Scientist: The target is an archaeal RelE/ParE family toxin from a type II toxin-antitoxin system: MYEIIFSRKAAKFISGLPKKYREKIKNILENLRENPYAYPYKKIKGEVNVYRIRIGRYRLLYEVDKKNGRIIVLKIDKRERVYE

The starting binder is a nanobody, numbered sequentially along its chain: QVQLVESGGGLVQAGGSLRLSCAASGFTISGHNDRWYRQAPGKEREWVAAIDYFFGSTYYADSVKGRFTISRDNAKNTVYLQMNSLKPEDTAVYYCNVHEVPDGRRVEEYWGQGTQVTVSA

Modelled complex:
Amino acid sequence: MYEIIFSRKAAKFISGLPKKYREKIKNILENLRENPYAYPYKKIKGEVNVYRIRIGRYRLLYEVDKKNGRIIVLKIDKRERVYE
Amino acid sequence: QVQLVESGGGLVQAGGSLRLSCAASGFTISGHNDRWYRQAPGKEREWVAAIDYFFGSTYYADSVKGRFTISRDNAKNTVYLQMNSLKPEDTAVYYCNVHEVPDGRRVEEYWGQGTQVTVSA
């Protein structure tokens, strides 16, 4: 089971979301702990082990660090802003 | 500069309780995970407990489940380990450990200097 770590940027964004969205993200991340590839993902071209999934109107960018057993949540934003 | 200072260790008889504290300074805690590790003489350091900051989920090594409780007071920037039903095999130096990603993708790890827990038969 992987450790979930949030970047400061991702943590700040999630803190500003309504409770229902935070619970949805929590449930998705708990599933990612068991299987980092459980959801329809895109692998980010030019990055090592960085993946993107869609959560409703948001996109979540994460890195899988198998060596240390970690999933790093890099960024969460509205779909058009994740890459800015 | 980030600093972690453990306290609350000591000598206690088997069956007793201790509460360890880890006070953090030098950063505003946001999106980090807190952990307790322990190391007995001549053994490798082992993970004991973890609490994720954002969702408050807690996790325990099998050897301490049901006896130890990790908790956190964000207002004091302090994490706790409540240790009940202590056994001689719990004797170790206990370390707190914080993981965070302050910027980019780099995971930063911070360790305290440790606090001794000794459980006598």
């Amino acid at each position: 089971m992987y450790e979930i770590i949030f970047s400061r940027k991702a943590a700040k964004f999630i803190s500003g979301l309504p409770k229902k969205y935070r619970e949805k993200i929590k449930n998705i991340l708990e599933n990612l702990r068991e299987n980092p590839y459980a959801y329809p993902y895109k692998k980010i071209k030019g990055e090592v082990n960085v993946y993107r999934i869609r959560i409703g109107r948001y996109r979540l960018l994460y890195e899988v660090d198998k060596k240390n057993g970690r999933i790093i949540v890099l960024k969460i934003d509205k779909r058009e802003r994740v890459y800015e | 500069q980030v600093q972690l200072v453990e306290s609350g260790g000591g000598l206690v008889q088997a069956g007793g309780s201790l509460r360890l504290s880890c006070a953090a300074s030098g950063f505003t805690i946001s999106g980090h995970n807190d952990r307790w590790y322990r190391q007995a003489p001549g053994k490798e350091r082992e993970w004991v407990a973890a609490i994720d900051y954002f969702f408050g989920s807690t996790y325990y090594a099998d050897s301490v489940k049901g006896r130890f409780t990790i908790s956190r007071d964000n207002a004091k920037n302090t994490v706790y380990l409540q240790m009940n039903s202590l056994k001689p095999e719990d004797t170790a130096v206990y370390y707190c450990n914080v993981h965070e990603v302050p910027d980019g993708r780099r995971v930063e790890e911070y360790w305290g200097q440790g606090t001794q827990v000794t459980v006598s038969a």

Where does it sit?

Colleague: On a target surface that includes strand residues E3 to F6, R70 and I72, and helices bearing R8, A11, I14 and R22 to R33. All structures and binding effects here come from computation, not measurement. The starting design is our first reference.

Scientist: In the binder's CDR3, P102 only grazes target R8. What does P102->Y do?

Colleague: It ranks worse, with no reliable placement on the target. Proline's rigidity may help shape the loop.

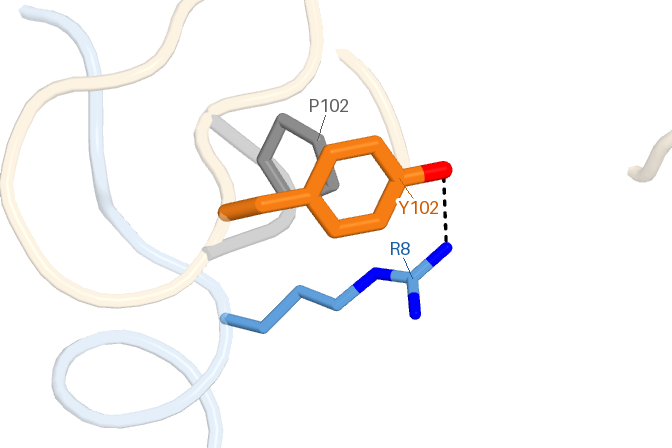
P102->Y near target R8, with the old side chain gray, the new one orange and target residues blue. Throughout, dashed lines are the polar contacts of just the one model drawn; the text follows the consensus of the predictions, so the two can differ.

Scientist: Nearby, E100 forms a salt bridge with target R8. And E100->T?

Colleague: Predicted binding is unchanged. Threonine just brushes target I5, and binder Y59 loses its hydrogen bond to target R33. The salt bridge seems dispensable.

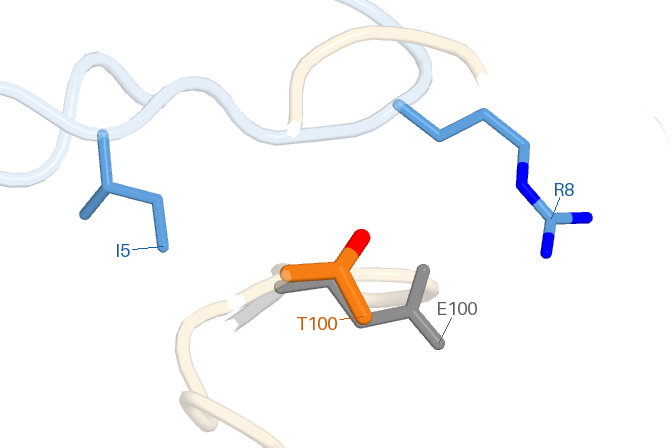
E100->T with target I5 and R8.

Scientist: D52 in CDR2 pairs with target R33 but lies near the like charge of target E30. What about D52->Q?

Colleague: The mutant ranks lower and has no dependable pose. Removing the charge would end both the attraction and the repulsion, so the cause is unclear.

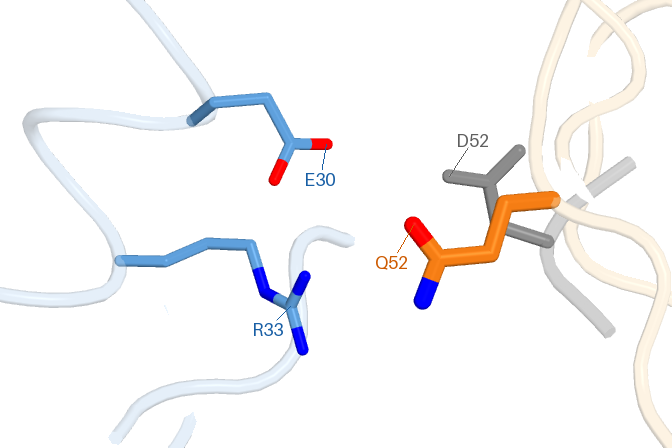
D52->Q with target E30 and R33.

Scientist: R105 in CDR3 makes salt bridges to target E47 and E63 and rests against L74. How does R105->F fare?

Colleague: Predicted affinity falls, and the complex is uncertain. An uncharged ring probably suits those acidic neighbours poorly.

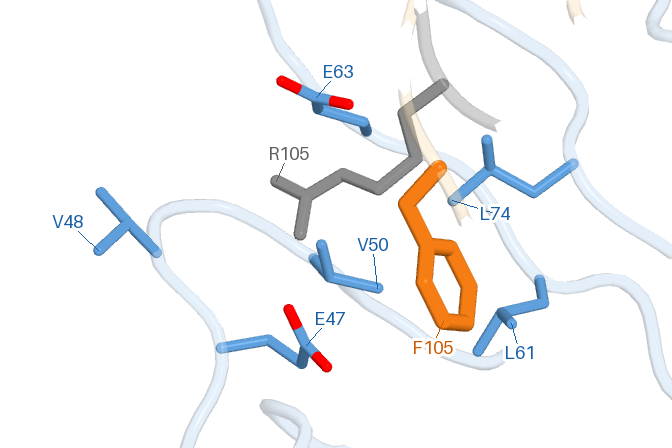
R105->F with target E47, E63 and L74.

Scientist: Back at P102, with its faint touch on target R8, what about P102->W?

Colleague: It ranks worse, with no trustworthy pose. Both aromatics fail, which suggests the loop needs proline or has little room.

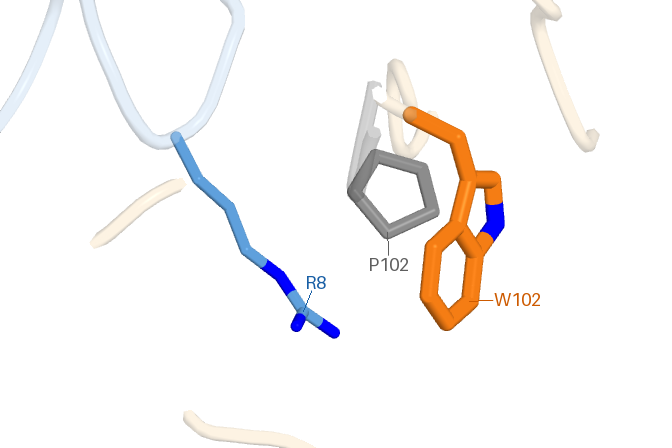
P102->W near target R8.

Scientist: F55 in CDR2 lies against target F6, K26 and L29. What happens with F55->I?

Colleague: This is expected to be a weaker binder, and its placement is unresolved. Isoleucine is also hydrophobic, but may not cover the patch as a flat ring does.

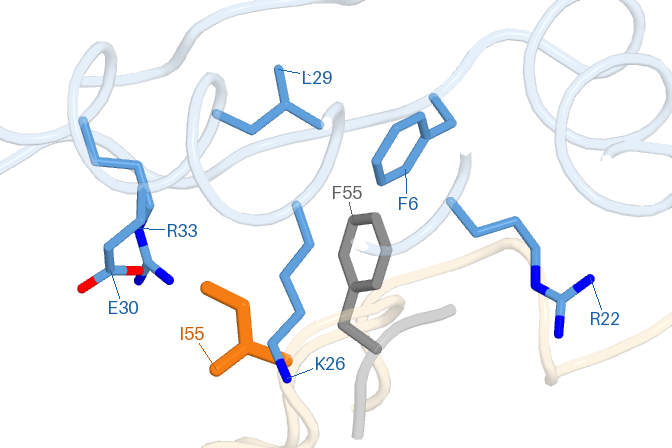
F55->I with target F6, K26 and L29.

Scientist: Now N33->I with R105->N. N33 in CDR1 hydrogen-bonds to target E3 and the I4 backbone, while R105 meets E47, E63 and L74.

Colleague: The pair ranks lower, without a convincing pose. One mutation removes a hydrogen-bonding side chain and the other a positive charge; either could be responsible.

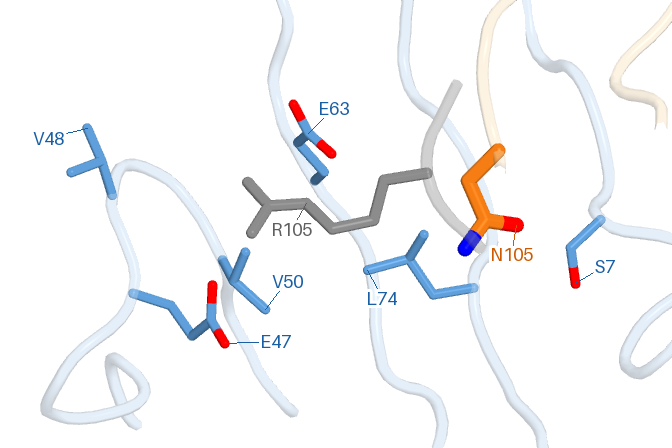
R105->N with target E47, E63 and L74.

Scientist: Y59 in CDR2 leans on target R33 and hydrogen-bonds to it. What of Y59->L?

Colleague: It ranks about the same. Leucine hardly reaches R33, so that contact apparently contributes little.

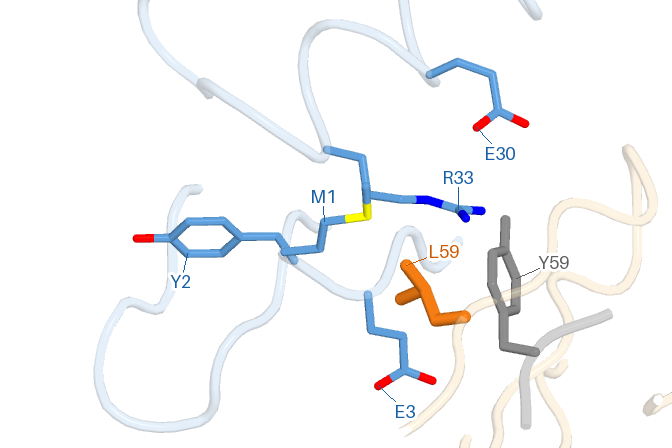
Y59->L with target E30 and R33.

Scientist: R35 in CDR1 has a salt bridge to target E3. And R35->N?

Colleague: Predicted affinity holds steady. Asparagine only skims E3. Binder H99 gains contact with target I5, while F55 leaves target L29, and the hydrogen bonds from Y59 to R33 and V101 to the R8 backbone disappear. Binder N33 and H99 may satisfy E3 well enough.

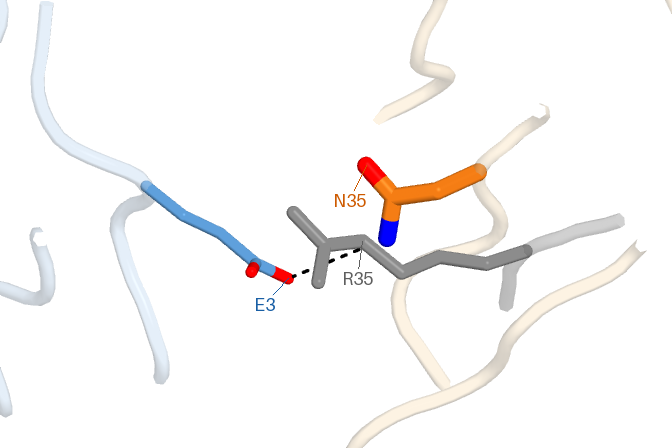
R35->N with target E3.

Scientist: F54 in CDR2 touches target F6, I14, S15 and R22. What does F54->L give?

Colleague: Predicted binding is unchanged. Leucine sits against target F6, A11 and I14. Binder Y53 gains contact with A11, R35 with E3 and H99 with I5, while F55, Y59 and V101 lose the same contacts as in the previous mutant. A smaller hydrophobe seems adequate here.

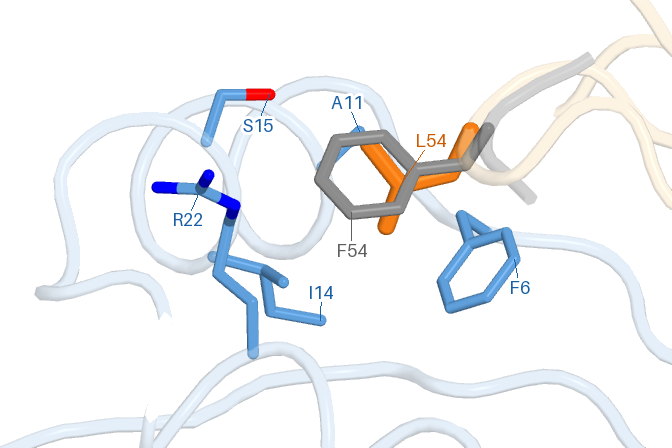
F54->L with target F6, A11, I14, S15 and R22.

Scientist: S30 in CDR1 makes only passing contact with target R8. How about S30->G?

Colleague: It ranks level with the reference. Glycine grazes target A11, and binder G31 gains a backbone hydrogen bond with target F6, while Y59 loses its bond to R33. The serine seems to add little.

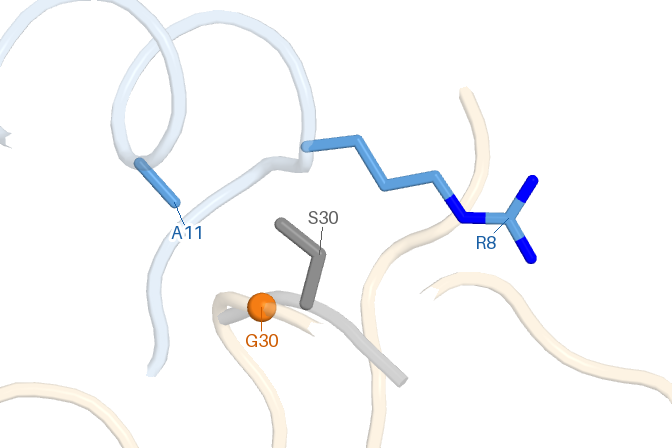
S30->G with target R8 and A11.

Scientist: Returning to D52, between target R33 and E30, what about D52->E?

Colleague: Predicted affinity rises, and this becomes the reference. Glutamate lies against target F6, with neither the R33 salt bridge nor the close approach to E30. F55 loses target L29, and Y59 its bond to R33. Extra length may ease the repulsion while adding packing, though that leaves glutamine's poor showing unexplained.

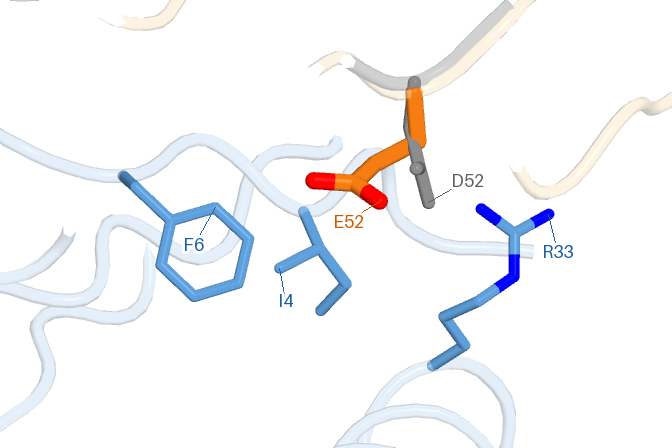
D52->E with target I4, F6 and R33.

Scientist: Next is I29->V with E52->Q. Binder I29 in CDR1 brushes target R8, and E52 rests on F6.

Colleague: Together they rank about the same. Valine settles against target R8, glutamine keeps the F6 contact, and binder F54 loses A11. Charge at 52 looks optional in this pairing; the contacts don't reveal why glutamine is tolerated here but not alone.

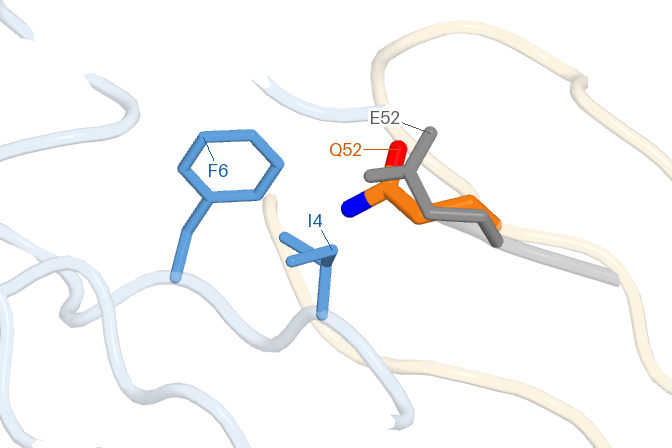
E52->Q with target I4 and F6.

Scientist: In the current reference, E100 merely skims target I5. What does E100->G do?

Colleague: It ranks higher and is carried forward. Glycine also only skims I5, but binder E52 now touches target I4, hydrogen-bonds to its backbone and pairs with R33. Binder V107 loses target R70 and I72. Since threonine made no difference earlier, glycine's flexibility may matter more than removing the charge.

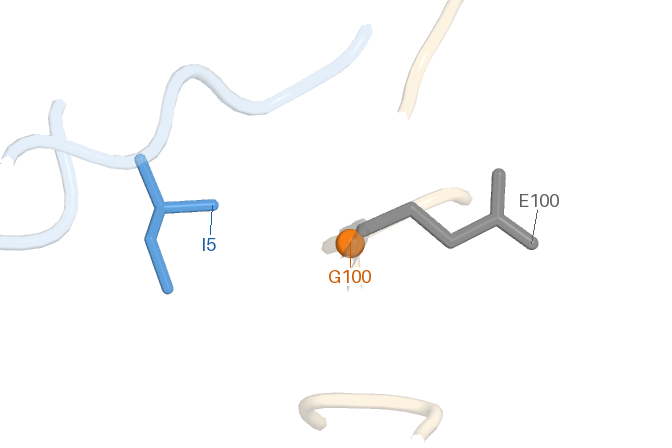
E100->G with target I5.

Scientist: What about G31->D with R105->K? G31 in CDR1 has no lasting contact, and R105 engages target E47, E63 and L74.

Colleague: Predicted binding is greatly improved, making this the reference. D31 forms a salt bridge with target R8, while K105 holds no stable contact. Binder P102 gains a backbone hydrogen bond with R8, F55 meets R22, and E52 trades I4 and R33 for F6. The new charge pair is a plausible cause, but neither mutation appears alone. Lysine also preserves the positive charge that phenylalanine and asparagine lack.

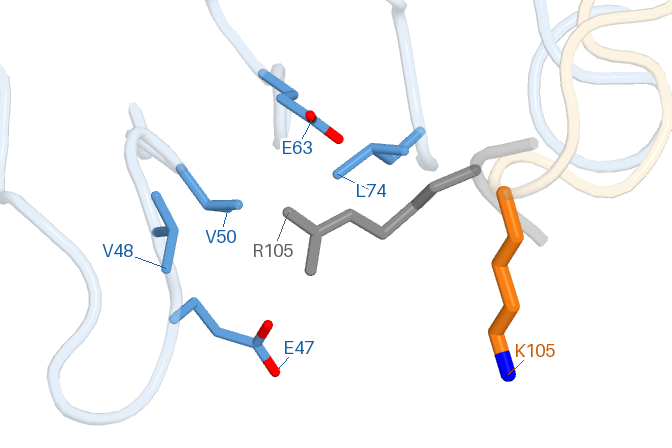
R105->K with target E47, E63 and L74.

Scientist: H99 in CDR3 touches target E3 and hydrogen-bonds to it. And H99->R?

Colleague: Predicted affinity stays about level. Arginine contacts target I5 and E3 and forms a salt bridge with E3, but approaches the positive R70, with which binder V107 loses contact. Attraction and repulsion may cancel.

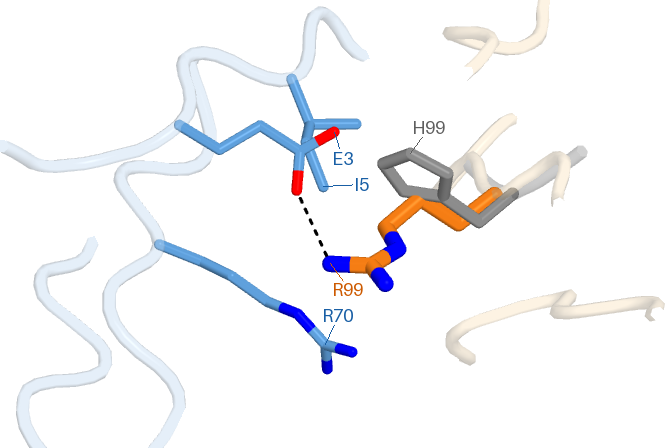
H99->R with target E3, I5 and R70.

Scientist: With H99 still bonded to target E3, what about H99->I?

Colleague: It is expected to be a stronger binder, and we keep it. Isoleucine gives up E3 and nestles against target I5 and R70. A nonpolar side chain probably suits I5 and the hydrocarbon part of R70 without adding repulsion.

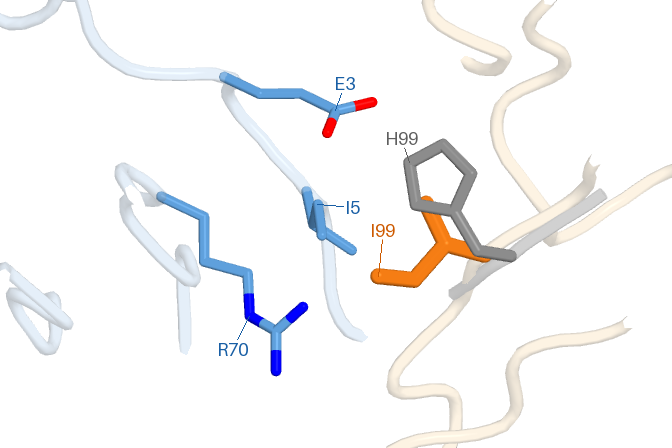
H99->I with target E3, I5 and R70.

Scientist: Which design comes out best overall?

Colleague: That one, carrying G31->D, D52->E, H99->I, E100->G and R105->K. It ranks far better than the start, with a confidently predicted interface.

Its sequence is: QVQLVESGGGLVQAGGSLRLSCAASGFTISDHNDRWYRQAPGKEREWVAAIEYFFGSTYYADSVKGRFTISRDNAKNTVYLQMNSLKPEDTAVYYCNVIGVPDGKRVEEYWGQGTQVTVSA

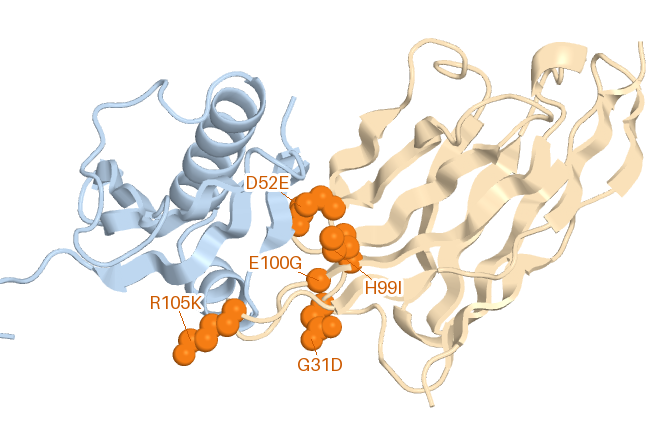
The final complex, with the target pale blue, the binder pale orange and side chains that differ from the start as orange spheres.

Scientist: So what does this target want from a binder?

Colleague: The predictions favor hydrophobic cover in two places. Around target F6 sit binder E52, Y53, F54 and F55, with Y53 also bonding to the target backbone; leucine serves at 54, but 55 prefers its ring to isoleucine. Over target I5, R70 and I72, they favor the branched nonpolar I99 and V101, with flexible glycine at 100.

Polar contacts complete the modelled interface. Target R8 pairs with D31 and the backbone of P102, while target E3 meets N33 and the replaceable R35. Y59 touches target E30 and R33 but appears optional.

The predictions argue against bulky aromatics at 102 and probably against losing the positive charge at 105. They also show no gain from a salt bridge at 99 that brings like charges together.